Nanobody substitutions against a DUF4158 domain

A tryptophan on one of the target's helices is the most distinctive residue of this site, a large aromatic ring on a surface rich in aspartate and glutamate. The target is a DUF4158 domain-containing protein from Streptosporangiaceae, possibly one domain of a longer chain, and the binder is a nanobody. All structures and binding effects here are computed, and however believable they look, none has been measured.

Target sequence: MAVDYLSDEQVRRYGAFVADPTPEELEQFFFLDEQGLVEARKKRRKHNRLGWSVQWGTVRMLGTFLEDPIEVPWAVVDYVAEQLGIDDPSCIKQYAERSETQYEHTGEIRKLLTFREFAEAEE

Starting nanobody, numbered sequentially along the chain: QVQLVESGGGSAQPGGSLRLSCAVSGSDFSRDAVGWFRQAPGKQRELVARIGPYTGSTNYADSVKGRFTISRDNGWNTVYLQSNSLKPEDSAVYYCNVRARVSQYDPSEDYWGQGTQVTVSS

The predicted pose of the binder on its target:
Amino acid sequence: MAVDYLSDEQVRRYGAFVADPTPEELEQFFFLDEQGLVEARKKRRKHNRLGWSVQWGTVRMLGTFLEDPIEVPWAVVDYVAEQLGIDDPSCIKQYAERSETQYEHTGEIRKLLTFREFAEAEE
Amino acid sequence: QVQLVESGGGSAQPGGSLRLSCAVSGSDFSRDAVGWFRQAPGKQRELVARIGPYTGSTNYADSVKGRFTISRDNGWNTVYLQSNSLKPEDSAVYYCNVRARVSQYDPSEDYWGQGTQVTVSS
């Protein structure tokens, strides 16, 4: 009932992609700066580098982690893969197969963000 | 059906320049990694240059760095290879390549042009 009237902005507030990010949003949230590249490259396997980096950008853009971390627009995965030198972005499918790894990565990302408002807002 | 049409090959003197072009149809070019490979007689096909679709990141064979420049024009679905300071060892058939996917979860597939000959006389 109320769901029938949700705006695109309200859908976005529930931590979901409603459309492909704009080129500006891709650059703002999914560009891997020096810190991002260093952290991504610590992962030995390319599907883990890709999955971590997608989660890193996702939480910065949406403010939350997704239940399925690879359920993101095609352009997000490919934009990140290009920066990591990954020739076949479909390898991210392997990332979805290991929920323990995904959870470990969310913990890493929270720690990288913890000297921020999130820790203070939990009070 | 992805189609790739190369042009711009031919003969050059050492130190000369050629500009290769490849027009692509039948794919979503703006999402595709595109590039150039080459094959000399008796050798394996090797990467020359590749350019990605989103950040414009490039990858060059060591043998062509500083001499060759890849670029793309998404408005005309065309990839270019500006080949400067040509050497006899650059003589080869040059192949345009498109790496495309039909589904996010399927592996990328490579599509190839028919090739254009580059001959650098000694």
């Amino acid at each position: 009932m109320a769901v029938d009237y949700l705006s695109d902005e309200q859908v976005r507030r529930y931590g979901a992609f409603v459309a492909d990010p704009t080129p500006e949003e891709l650059e703002q949230f999914f560009f891997l700066d020096e810190q991002g590249l260093v952290e991504a490259r610590k992962k030995r396997r390319k599907h883990n580098r890709l999955g971590w980096s997608v989660q890193w950008g996702t939480v910065r853009m949406l403010g939350t982690f997704l239940e399925d971390p690879i359920e993101v627009p095609w352009a997000v995965v490919d934009y990140v893969a290009e920066q990591l030198g990954i020739d076949d972005p479909s390898c991210i499918k392997q990332y979805a197969e290991r929920s323990e790894t995904q959870y470990e990565h969310t913990g890493e990302i929270r720690k990288l963000l913890t000297f921020r408002e999130f820790a203070e807002a939990e009070e | 059906q992805v189609q790739l049409v190369e042009s711009g090959g031919g003969s050059a003197q050492p130190g000369g320049s050629l500009r290769l072009s490849c027009a692509v149809s039948g794919s979503d070019f703006s999402r595709d990694a595109v590039g150039w490979f080459r094959q000399a007689p008796g050798k394996q096909r090797e990467l020359v240059a590749r350019i990605g679709p989103y950040t414009g990141s490039t990858n060059y064979a060591d043998s062509v760095k500083g001499r060759f420049t890849i670029s793309r024009d998404n408005g005309w679905n065309t990839v270019y290879l500006q080949s400067n300071s040509l050497k006899p060892e650059d003589s080869a058939v040059y192949y345009c390549n498109v790496r495309a996917r039909v589904s996010q979860y399927d592996p990328s597939e490579d599509y190839w042009g028919q090739g254009t000959q580059v001959t650098v006389s000694s």

In the starting model, the nanobody's CDR2 lies along the target helix bearing Ala75, Asp78, Tyr79 and Glu82. CDR3 covers the target's Trp74, pairs its own Arg101 with Asp78, and reaches target residues Ile70, Asp88, Pro89, Ser90 and Lys93. Every substitution below is in the nanobody, and each mutant is made from the best design so far and compared with it.

The first mutant, p.Pro53Arg/p.Pro107Ile, replaces a CDR2 proline that grazes the target's Glu82 and a CDR3 proline at the edge of its Asp88 and Ser90. It is predicted to bind much more weakly, and no reliable pose emerges. Proline restricts the backbone, so either residue may hold its loop in shape while contributing little contact.

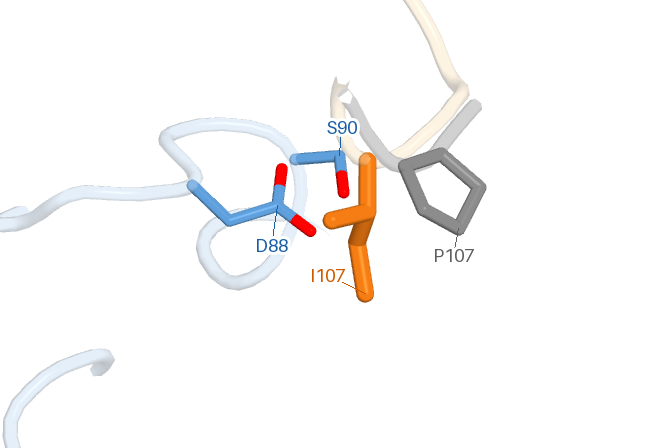
The p.Pro107Ile substitution laid onto the earlier pose near target Asp88 and Ser90, with the old side chain gray, the new one orange and target residues blue. Throughout, dashed lines are the polar contacts of just the one model drawn; only those that persist from model to model count as bonds in the text.

In p.Arg50Asn/p.Ser108Asn, the outgoing CDR2 arginine lightly touches the target's Asp87, and the CDR3 serine makes a backbone hydrogen bond to its Asp88. The predicted loss is large, and the nanobody cannot be placed with confidence. Removing a positive charge beside these aspartates could be responsible, as could enlarging the serine.

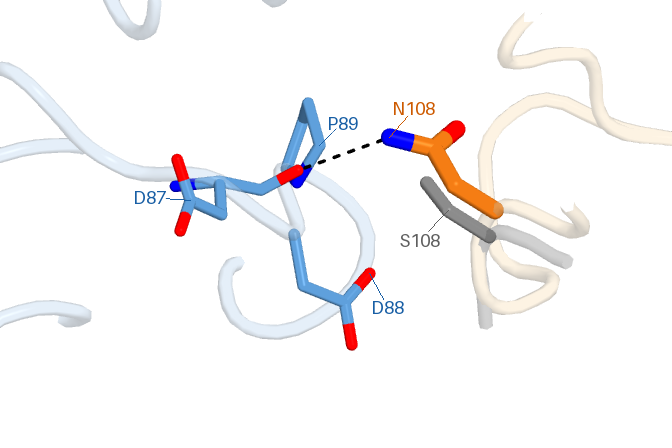
The p.Ser108Asn substitution with target Asp87, Asp88 and Pro89.

The mutant p.Arg31Phe/p.Asp106Asn changes a CDR1 arginine that brushes the target's Asp20 and Trp74, and a CDR3 aspartate with a backbone hydrogen bond to its Ser90. Predicted binding is far weaker, with no dependable pose. Asparagine can make the same backbone bond, which casts some suspicion on losing the arginine.

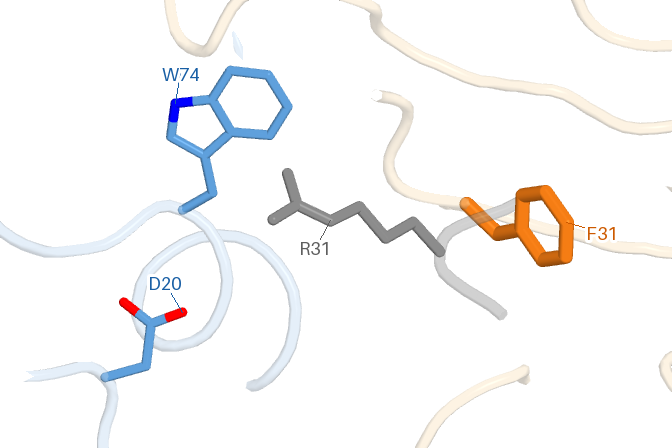
The p.Arg31Phe substitution with target Asp20 and Trp74.

With p.Val102Glu/p.Asp106Ser, the same aspartate changes along with a CDR3 valine that only skims the target's Trp74. This mutant is predicted to bind more tightly and becomes the best design so far. Glu102 stays peripheral, and Ser106 gives up the bond to Ser90, while the nanobody's Ser57 loses its backbone bond to Glu82. However, its Arg99 now rests against the target's Asp87, and Arg99 and Ser108 each hydrogen-bond to that residue's backbone. Removing a negative charge near the target's Asp88 may let CDR3 settle closer, though neither substitution is tested alone.

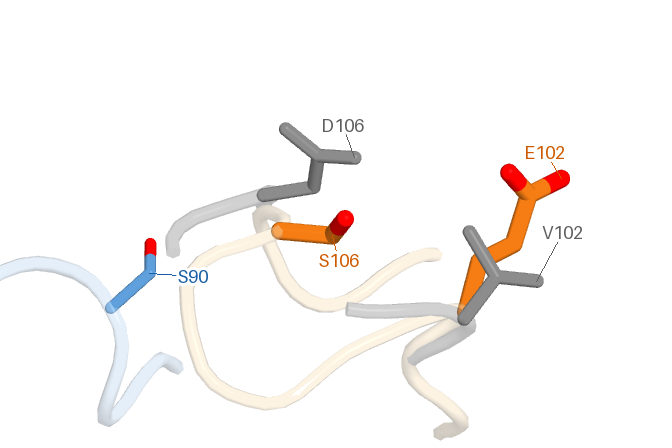
The p.Asp106Ser and p.Val102Glu substitutions, with target Ser90.

Next, p.Val34Met/p.Gly52Tyr alters a CDR1 valine with no steady target contact and a CDR2 glycine that hardly meets the target's Glu82. The result is a predicted gain, and both substitutions are carried forward. Tyr52 lies against Glu82, as the nanobody's Tyr54 now does, and Ser108 adds a hydrogen bond to the target's Asp88, while Ser57 loses its remaining bond to Glu82. The ring plausibly fills space that glycine leaves empty. Met34 stays out of contact, but could help indirectly.

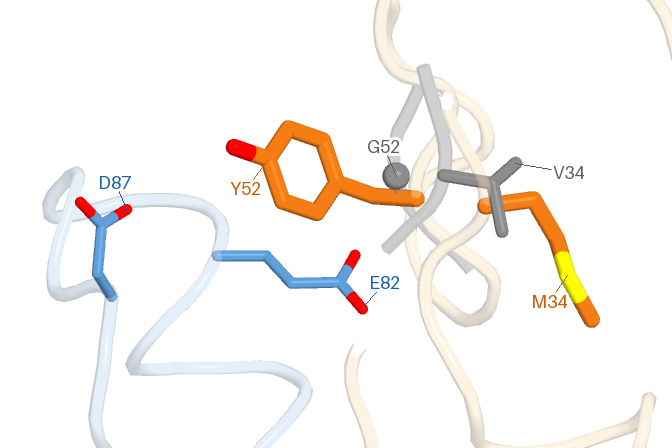
The p.Gly52Tyr and p.Val34Met substitutions, with target Glu82 and Asp87.

The pair p.Thr55Trp/p.Tyr105Asn involves two well-engaged residues. In CDR2, Thr55 sits against the target's Tyr79 and Glu82, bonding to the latter through backbone and side chain. In CDR3, Tyr105 lies on the target's Ile70 and Lys93 and hydrogen-bonds to the Ile70 backbone. The mutant is predicted to bind far more weakly and has no trustworthy pose. Tryptophan may crowd the threonine's place, and asparagine offers little of tyrosine's nonpolar surface.

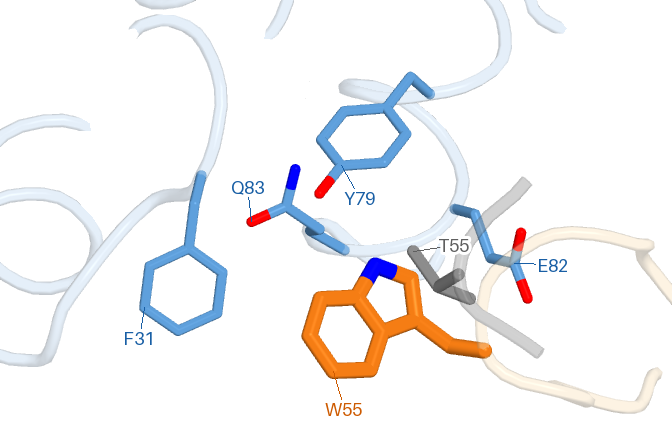
The p.Thr55Trp substitution with target Phe31, Tyr79, Glu82 and Gln83.

In p.Arg31Phe/p.Ser106His, the arginine being replaced now leans on the target's Trp74, and the serine is marginally in contact with its Asp88 and Ser90. A large predicted loss follows, with the placement uncertain. Phe31 has now fared poorly with different partners, suggesting that the arginine matters, but both partners alter position 106, which could also explain it.

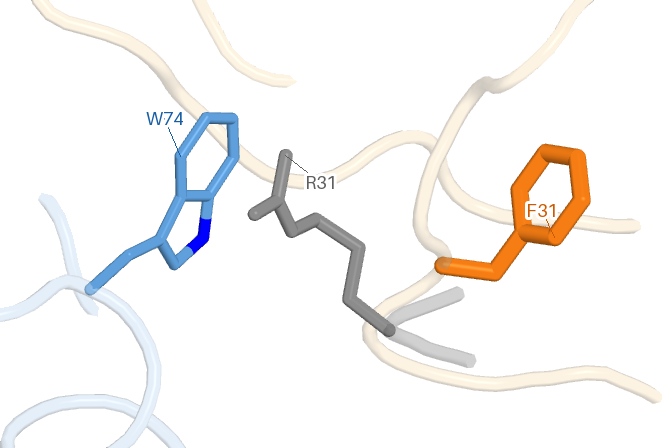
The p.Arg31Phe substitution laid onto the earlier pose beside target Trp74.

The mutant p.Glu102Pro/p.Gln104Lys changes two CDR3 residues at the target's Trp74. The glutamate grazes the ring, while the glutamine lies against it and hydrogen-bonds to the backbone of target Val72. Binding is predicted to be much weaker, and the model offers no confident arrangement. Proline may distort the loop, or lysine may be a poor stand-in for the neutral amide.

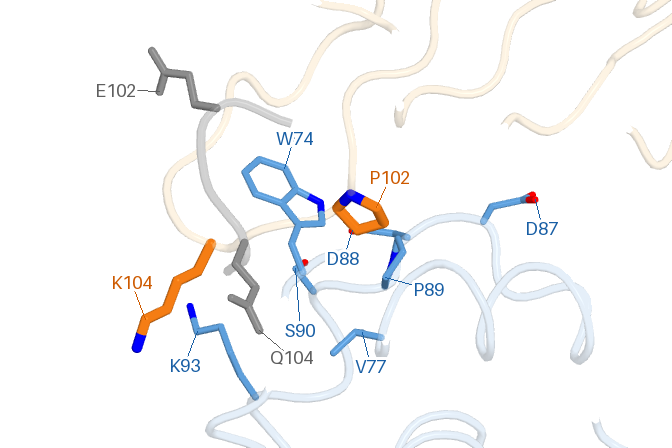
The p.Gln104Lys and p.Glu102Pro substitutions laid onto the earlier pose, with target Trp74, Val77, Asp87, Asp88, Pro89, Ser90 and Lys93.

In p.Gln104Arg/p.Ser108Asp, that glutamine changes together with the serine that hydrogen-bonds to the target's Asp88 and the backbone of Asp87. The predicted loss is large. Yet Arg104 keeps the Val72 bond and Trp74 contact and adds a salt bridge to the target's Glu71, and the nanobody's Tyr52 gains a bond to Asp87. Asp108, however, loses the serine's bonds and puts a negative charge close to Asp88. That repulsion is the likeliest cause and may outweigh the new contacts.

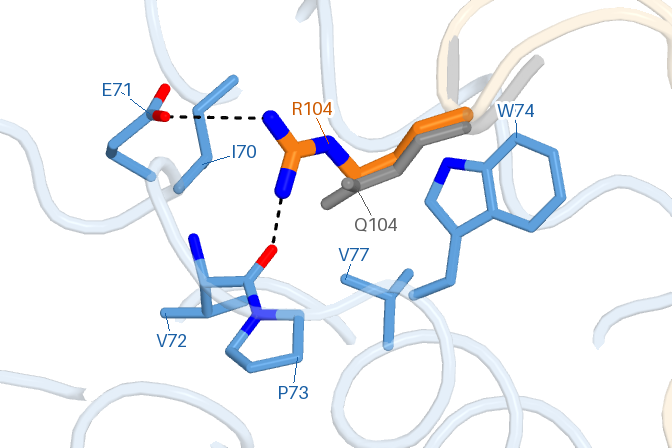
The p.Gln104Arg substitution with target Ile70, Glu71, Val72, Pro73, Trp74 and Val77.

With p.Thr55Gln/p.Pro107Leu, the nanobody exchanges the threonine against the target's Tyr79 and Glu82 and the proline bordering its Asp88 and Ser90. This mutant is predicted to bind far more weakly, without a settled pose. Both positions have now appeared in large losses with different replacements, consistent with a need for a compact hydroxyl at 55 and a rigid backbone at 107, though neither is isolated.

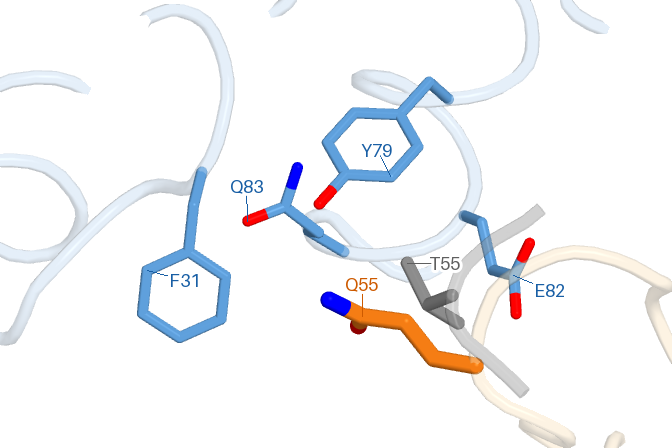
The p.Thr55Gln substitution with target Phe31, Tyr79, Glu82 and Gln83.

The substitutions p.Tyr54His/p.Arg101Asn reach the middle of the interface. Tyr54 lies across the target's Ala75, Asp78, Tyr79 and Glu82, and Arg101 contacts its Trp74 and Pro89 while forming a salt bridge with Asp78. Predicted binding weakens greatly, and no pose is convincing. Histidine would cover less of the helix, and asparagine has neither the reach nor the charge of arginine.

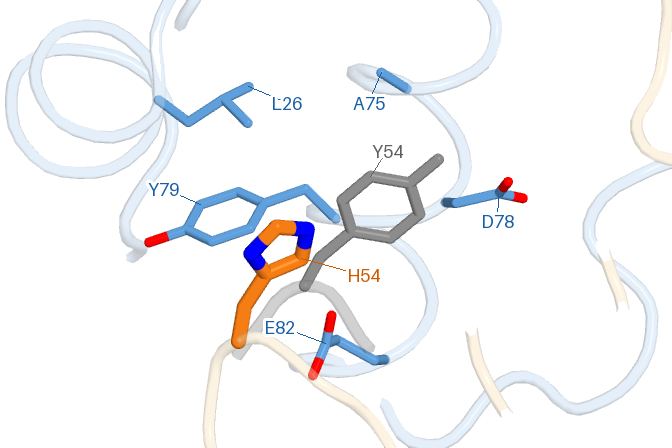
The p.Tyr54His substitution with target Leu26, Ala75, Asp78, Tyr79 and Glu82.

The mutant p.Gly56Arg/p.Tyr105Trp replaces a CDR2 glycine at the fringe of the target's Glu82 and the tyrosine on its Ile70 and Lys93. It is predicted to bind more tightly and takes over as the best design so far. Trp105 still lies on both residues, trading the bond to Ile70 for a backbone hydrogen bond to Lys93. The nanobody's Pro53 closes on Glu82, while Ser108 loses its side-chain bond to Asp88. The broader ring may cover the isoleucine and the lysine's hydrocarbon stem better. Arg56 makes little contact, although its charge could suit the acidic surface.

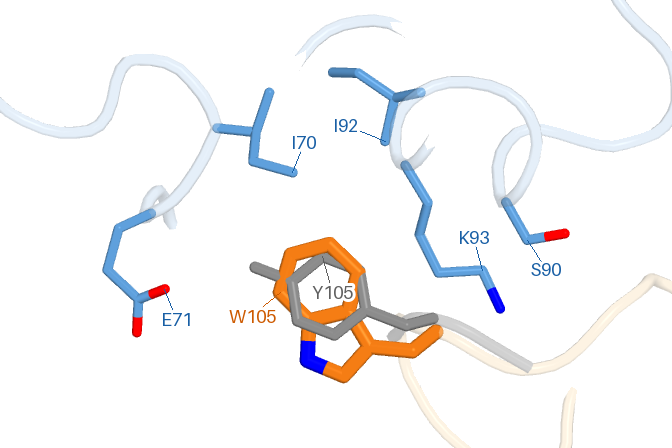
The p.Tyr105Trp substitution with target Ile70, Glu71, Ser90, Ile92 and Lys93.

In p.Gln104Ile/p.Ser106Gln, the glutamine in question rests on the target's Trp74 and the serine skims its Asp88 and Ser90. The outcome is a predicted loss. Ile104 contacts Trp74 and also target Val77, the nanobody's Trp105 reaches target Ile92, and Gln106 remains peripheral. These added nonpolar contacts do not explain the weaker prediction.

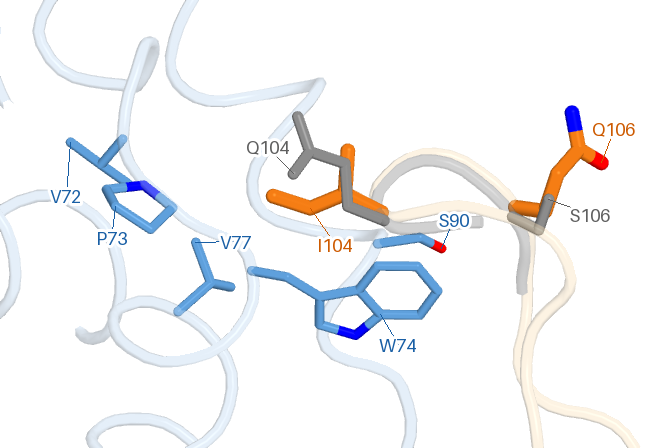
The p.Gln104Ile and p.Ser106Gln substitutions, with target Val72, Pro73, Trp74, Val77 and Ser90.

The pair p.Tyr54Trp/p.Ser108Asn revisits the tyrosine spanning the target helix from Ala75 to Glu82 and the serine bonded to the target's Asp87 and Asp88. It is predicted to bind more weakly. Trp54 reproduces the tyrosine's contacts. Asn108 keeps the bond to the Asp87 backbone but lets go of Asp88, and the nanobody's Arg99 no longer rests against Asp87. This points toward position 108, where serine may fit the target loop better than either larger residue tried.

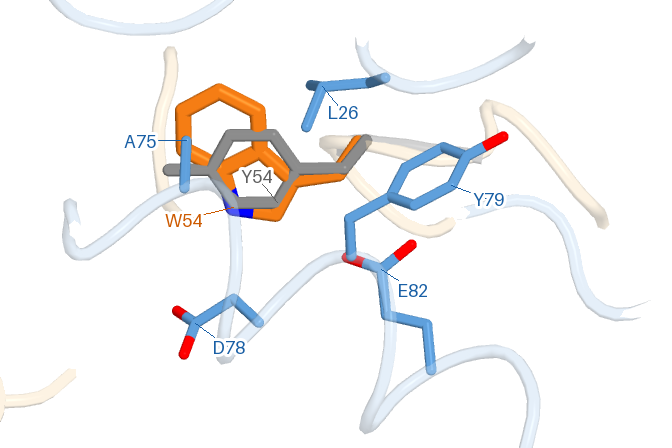
The p.Tyr54Trp substitution with target Leu26, Ala75, Asp78, Tyr79 and Glu82.

With p.Tyr52Leu/p.Ser106Asp, the tyrosine against the target's Glu82 changes, and the serine near its Asp88 and Ser90 reverts to aspartate. The prediction is a large loss. Leu52 still contacts Glu82 and Asp106 remains marginal, but the nanobody's Ser108 loses its bond to the Asp87 backbone. That bond first appeared when Asp106 was replaced, which supports the idea that a negative charge here disturbs the fit. Losing the aromatic ring may also contribute.

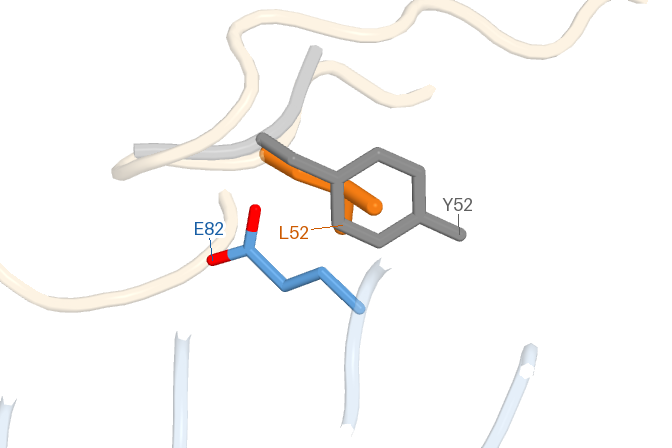
The p.Tyr52Leu substitution with target Glu82.

The mutant p.Arg31Glu/p.Ser103Glu changes the CDR1 arginine on the target's Trp74 and a CDR3 serine just touching the same ring. It is predicted to bind much more weakly, and its position on the target is unresolved. Both substitutions make the nanobody more negative beside an acidic site, a plausible source of repulsion.

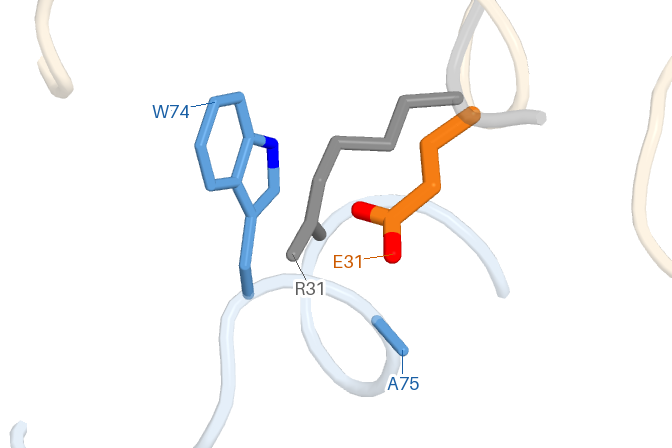
The p.Arg31Glu substitution laid onto the earlier pose near target Trp74 and Ala75.

The best design overall carries p.Val34Met/p.Gly52Tyr/p.Gly56Arg/p.Val102Glu/p.Tyr105Trp/p.Asp106Ser. It is predicted to bind far more tightly than the starting nanobody, with a confidently modelled interface.

Final nanobody: QVQLVESGGGSAQPGGSLRLSCAVSGSDFSRDAMGWFRQAPGKQRELVARIYPYTRSTNYADSVKGRFTISRDNGWNTVYLQSNSLKPEDSAVYYCNVRARESQWSPSEDYWGQGTQVTVSS

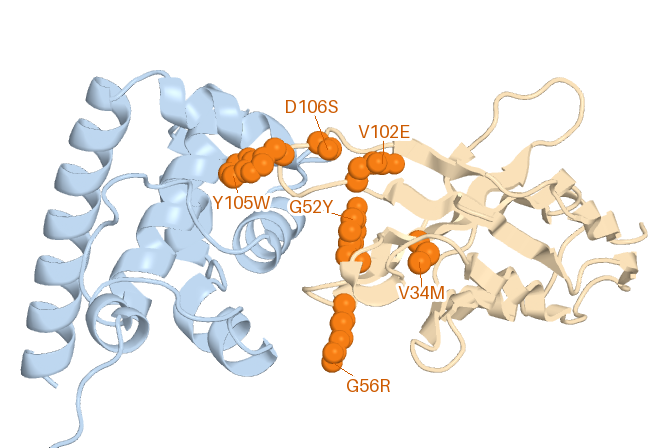
The whole final complex, with the target pale blue, the nanobody pale orange and side chains that differ from the start shown as orange spheres.

The predictions favor a binder that wraps the target's Glu82 with the aromatic rings of Tyr52 and Tyr54, alongside Pro53 and a compact, hydrogen-bonding Thr55. They favor arginines at nanobody positions 99 and 101, forming salt bridges with the target's Asp87 and Asp78, and Arg31 and Gln104 joining Arg101 against its Trp74. A broad aromatic residue at 105 suits the target's Ile70 and Lys93, while small neutral serines at 106 and 108 suit the stretch from Asp87 to Ser90.

The predictions argue against negative charge at nanobody positions 31, 106 and 108, although it is tolerated at the peripheral 102. They also discourage enlarging Thr55 or Ser108, shortening Arg101, and replacing Pro53 or Pro107. Because every mutant changes two residues, these preferences are inferences, strongest where a pattern recurs with different partners.